# A nanobody against a Senegalimassilia aminotransferase

The target is an aminotransferase class I/II-fold, pyridoxal phosphate-dependent enzyme from Senegalimassilia, possibly just one domain of it.

Target sequence: MLVSQFTKERLGAASAVAASLECRFGTSYVASDVVMAAGADSAINAFMDAVLEPGDEVVSFAPCCQTYRALVEDRGARLVEVPLDEETMLPDFVALECMLTSRTKLAIVSVPSDSSAMAYPEAVADGIAGALFRAQRAFGRTILLLADEAHRDMTNDGAQNPWWPAFYRNSAVVRTSDVSASVAGEPAGYVALTPEMAGRGDVVAGIRCALREANAAYAPAMAQRVTVLPSAAASPIPFAARFAS

Starting nanobody (VHH): QVQLVESGGGSVQAGGSLRLSCAASGTTSKPYAYGWFRQAPGKEREGVAALNTYTGSTYYADSVKGRFTVSLDNAKNTVYLQMNSLKPEDTALYYCAASYHGGAMALDPEYYEYWGQGTQVTVSA

## The site

The target offers a helix running through Asp126, Gly130, Phe133, Arg134 and Arg137, a neighbouring stretch from Pro165 to Arg169, and a loop bearing Glu196. The nanobody initially meets the helix with CDR3 and the neighbouring stretch with all three CDRs. Numbering is sequential along each chain, without an antibody scheme.

All structures are predicted, and every effect comes from comparing modelled interfaces rather than from measurement. Each step is judged against the working design, the best one up to that point. Replacements always refer to the nanobody.

## CDR3 and the CDR1 edge

Step 1 makes Gly103Lys, and predicted affinity falls. The CDR3 glycine shares a backbone hydrogen bond with target Phe167, whereas the lysine variant cannot be placed reliably. A side chain may crowd this close approach or restrict the loop's shape.

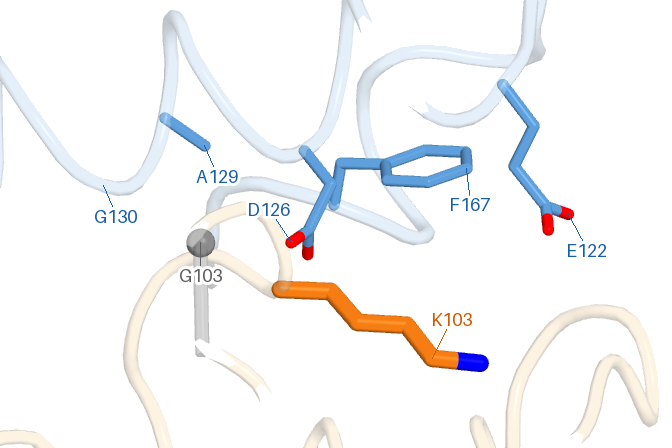
Gly103Lys laid onto the earlier pose, with the old side chain gray, the new one orange and target residues, including Asp126 and Phe167, blue. Throughout, dashed lines are the polar contacts of just the one model drawn; a bond that most other predictions lack is treated as absent in the text.

Step 2 combines Ser29Val, Tyr100Phe and Tyr111Lys, which lowers predicted affinity. Ser29 in CDR1 has no lasting contact, and Tyr100 in CDR3 only grazes target Arg169. Tyr111, also in CDR3, lies against target Gly130 and Phe133 and hydrogen-bonds to the Gly130 backbone. The variant has no dependable pose; losing that ring is a plausible but untested cause.

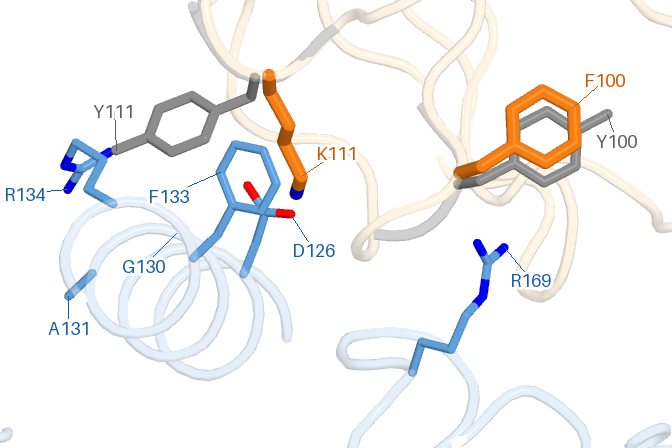
Tyr111Lys and Tyr100Phe, with target Gly130, Phe133, Arg134 and Arg169.

Step 3 tries Ser29Tyr alone, and predicted affinity drops. The serine has no steady partner to lose, yet the complex becomes uncertain, so the contacts do not explain the result.

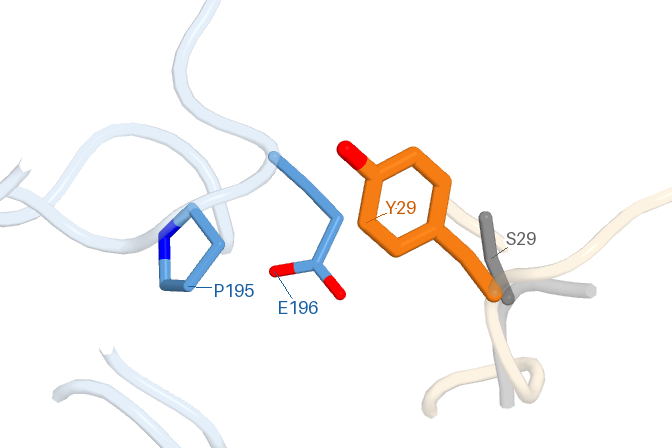
Ser29Tyr, with target Pro195 and Glu196.

## The helix face and CDR2

With Ser29Ile, Tyr54Arg and Tyr111Phe in step 4, predicted affinity rises sharply. In CDR2, Arg54 keeps the tyrosine's contact with target Ala166 and adds a salt bridge to Glu196. Phe111 gives up the hydroxyl's hydrogen bond but rests on target Gly130, Phe133 and now Arg134, to which nanobody Glu110 gains a salt bridge. Ile29, like the serine, has no steady partner. Charge pairing and nonpolar packing probably help, though their shares cannot be separated. All three replacements enter the working design.

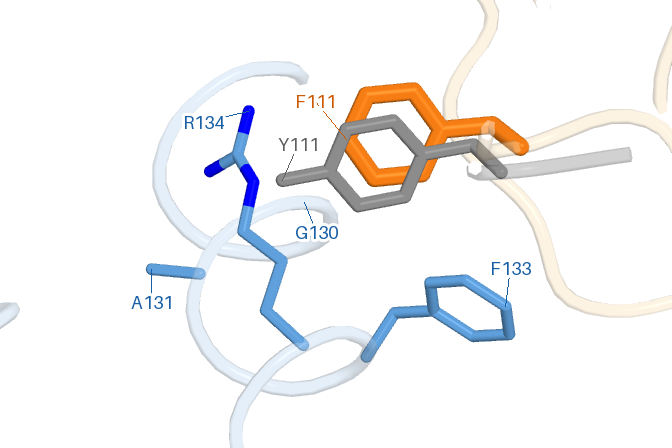
Tyr111Phe, with target Gly130, Phe133 and Arg134.

Step 5 brings Ala33Gly, His101Tyr and Met105Arg, and predicted affinity falls steeply. Beforehand, His101 in CDR3 touches target Phe133 and shares a backbone hydrogen bond with Arg169, while Met105 lies against Asp126 and bonds to it through the backbone. No reliable pose remains. Ala33 has no steady target contact, but glycine there might loosen CDR1.

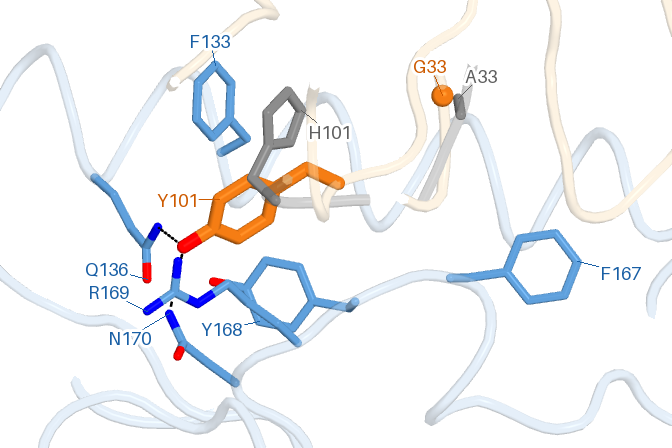
His101Tyr and Ala33Gly, with target Phe133, Phe167 and Arg169.

A large fall in predicted affinity follows Gly103Asp, Ala106Leu and Glu110Ala in step 6. These CDR3 replacements put a side chain on the glycine bonded to target Phe167, enlarge an alanine that brushes Asp126, and remove salt bridges to Arg134 and Arg137. Any of them could account for the variant's uncertain placement.

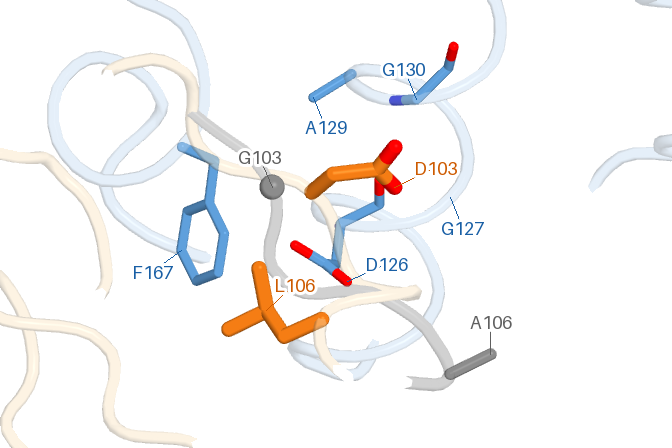
Gly103Asp and Ala106Leu laid onto the earlier pose, with target Asp126, Gly127 and Phe167.

Step 7 introduces Pro31Phe, His101Tyr and Tyr112Ile, and predicted affinity rises. Tyr101 trades the histidine's backbone bond to target Arg169 for a hydrogen bond to Asp126, and covers Ala129 and Gly130 as well as Phe133. Those small helix residues plausibly leave room for a larger ring. Ile112 in CDR3 gains a backbone hydrogen bond to target Arg137, where the tyrosine had no steady contact; position 31 in CDR1 has none before or after.

The pose also shifts: nanobody Ile29 reaches target Glu196, Tyr100 meets Arg169 and Glu110 gains a backbone bond to Arg137, while Thr55 and Ser57 in CDR2 lose their contacts. Credit belongs to the set, which is carried forward. Evidently Tyr101 can be accommodated despite step 5.

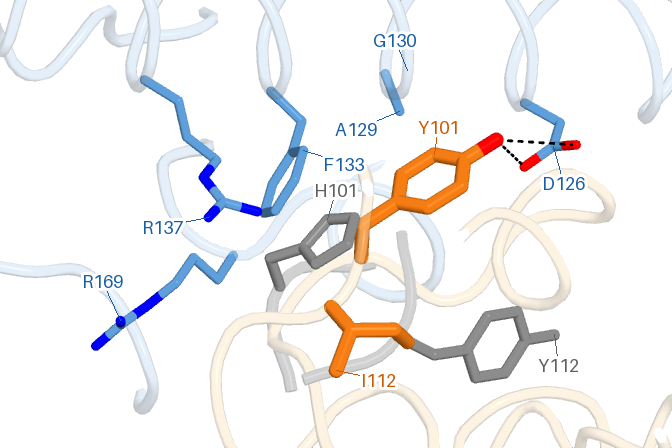
His101Tyr and Tyr112Ile, with target Asp126, Gly130, Phe133 and Arg137.

## Arg134, Arg137 and the stretch around Ala166

Step 8 makes Ser99Gly, Glu110Asp and Phe111Gln in CDR3, and predicted affinity falls a long way. The shorter Asp110 keeps the backbone bond to target Arg137 but loses the salt bridge to Arg134. Gln111 still touches target Phe133 and Arg134 but leaves Gly130, and Gly99 loses a faint contact with Phe133. Nanobody Tyr101 also releases Asp126. New contacts from nanobody Tyr32 and Thr55 apparently cannot offset the poorer fit along the helix.

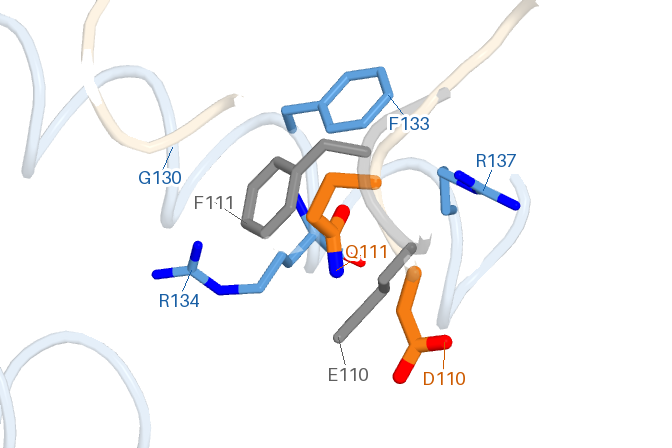
Phe111Gln and Glu110Asp, with target Gly130, Phe133, Arg134 and Arg137.

Ile29Ser, Tyr34Met and Phe111Tyr, in step 9, lower predicted affinity greatly. Ser29 now only skims target Glu196, and position 34 in CDR1 has no steady contact either way. In a shifted pose, Tyr111 lies on target Arg137 instead of Gly130, Phe133 and Arg134. CDR2 gains hydrogen bonds, but nanobody Ile112 and Glu113 lose their hold on the helix. The hydroxyl may suit this arrangement poorly, although it is not tested alone.

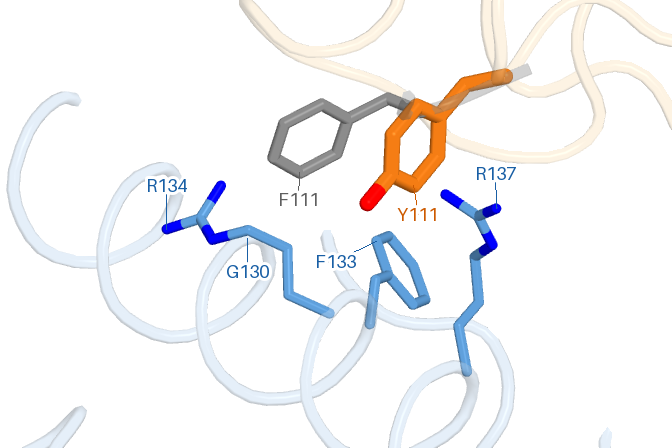
Phe111Tyr, with target Gly130, Phe133, Arg134 and Arg137.

In step 10, Ile29Leu, Tyr32Val and Ile112Tyr send predicted affinity far down. Tyr32 in CDR1 spans target Ala166 through Arg169, touches Glu196 and hydrogen-bonds to the Pro165 and Arg169 backbones. Valine, short and without a hydroxyl, merely brushes Asp126 and Ala166, making it the likeliest cause. Leu29 retains the Glu196 contact, but the pose moves, Tyr112 lacks the bond to target Arg137, and Tyr101 leaves Asp126 and Gly130.

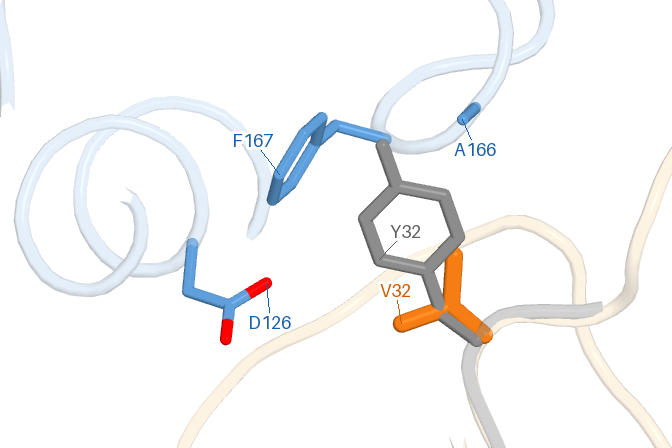
Tyr32Val, with the old binder laid onto the new pose, and target Asp126, Ala166 and Phe167.

## CDR3 around Gly130

Step 11 makes Met105Arg alone, and predicted affinity rises. The methionine has no steady contact in the current pose, whereas the arginine lies against target Gly130. That packing may outweigh repulsion from nearby target Arg134. The working design takes up this replacement, which was also part of the unfavourable set in step 5.

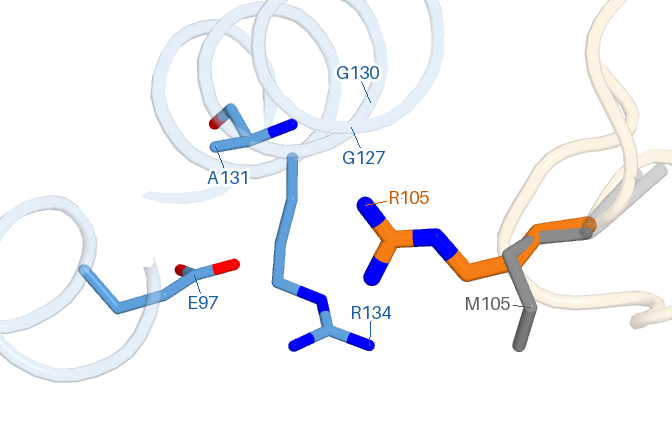
Met105Arg, with target Glu97, Gly130 and Arg134.

Predicted affinity falls sharply with Gly103Ser in step 12. The glycine now makes only slight contact with target Asp126, yet even serine leaves the complex without a trustworthy pose. This suggests that the loop needs glycine's backbone freedom or minimal size.

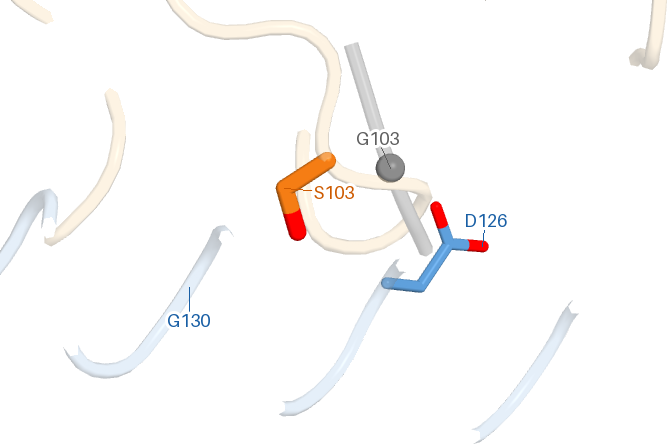
Gly103Ser, with target Asp126 and Gly130.

Step 13 tests Phe111Arg, and the fall in predicted affinity is large. The ring on target Gly130, Phe133 and Arg134 gives way to a flexible cation, and the model finds no convincing placement. Lost packing and repulsion from the helix's arginines are both plausible reasons.

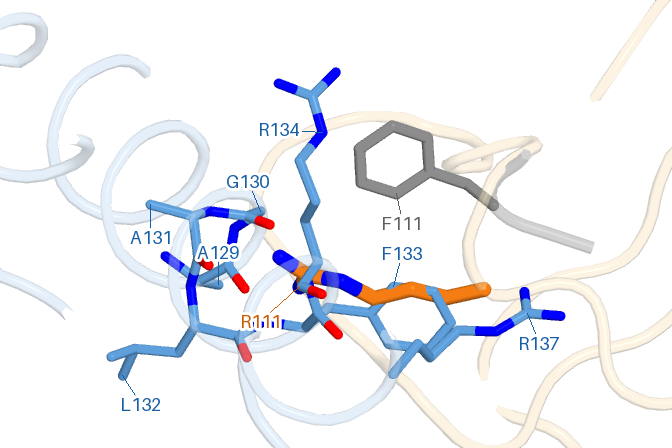
Phe111Arg laid onto the earlier pose, with target Gly130, Phe133, Arg134 and Arg137.

Gly103Trp, in step 14, cuts predicted affinity heavily. The glycine's light touch on target Asp126 gives way to an unresolved pose. Small, charged and aromatic side chains all fare poorly here, consistent with a need for glycine itself.

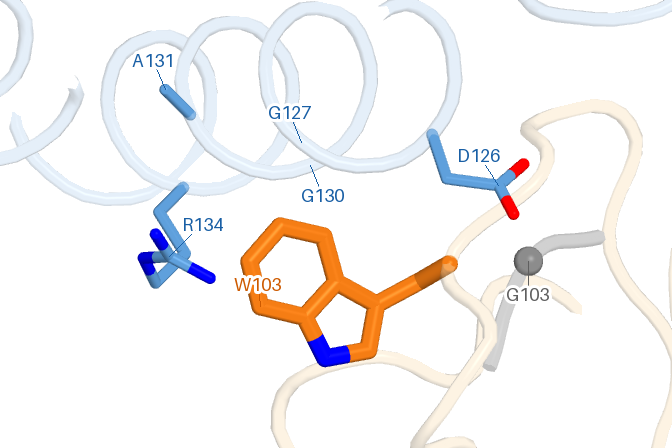
Gly103Trp, with target Asp126, Gly130 and Arg134.

## What the target wants

The best design comes from step 11 and carries Ser29Ile, Pro31Phe, Tyr54Arg, His101Tyr, Met105Arg, Tyr111Phe and Tyr112Ile. Its interface is modelled with confidence, and its predicted affinity is far above the starting nanobody's.

Final sequence: QVQLVESGGGSVQAGGSLRLSCAASGTTIKFYAYGWFRQAPGKEREGVAALNTRTGSTYYADSVKGRFTVSLDNAKNTVYLQMNSLKPEDTALYYCAASYYGGARALDPEFIEYWGQGTQVTVSA

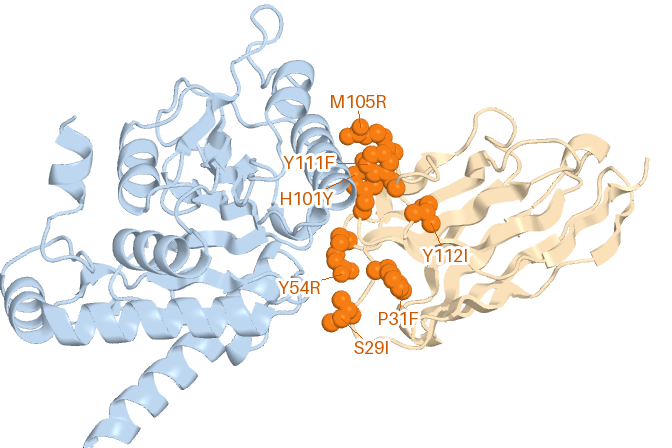
The final complex, with the target pale blue, the nanobody pale orange and side chains that differ from the start as orange spheres.

Along the helix, the predictions favor aromatic rings over target Gly130 and Phe133: nanobody Tyr101, which also bonds to Asp126, and Phe111. They favor glutamate at 110, long enough to pair with target Arg134, and arginine at 105 against Gly130. Ile112 adds a backbone bond to target Arg137.

Beside the helix, they favor nanobody Tyr32 across target Pro165 to Arg169, with Arg54 pairing with Glu196 and Ile29 resting against it. Of the retained replacements, only Met105Arg is tested alone, so the others are supported as combinations.

The predictions argue most directly against replacing nanobody Gly103 or putting a positive charge at 111. Sets that shorten Glu110, shrink Tyr32 or make Phe111 more polar also lower predicted affinity.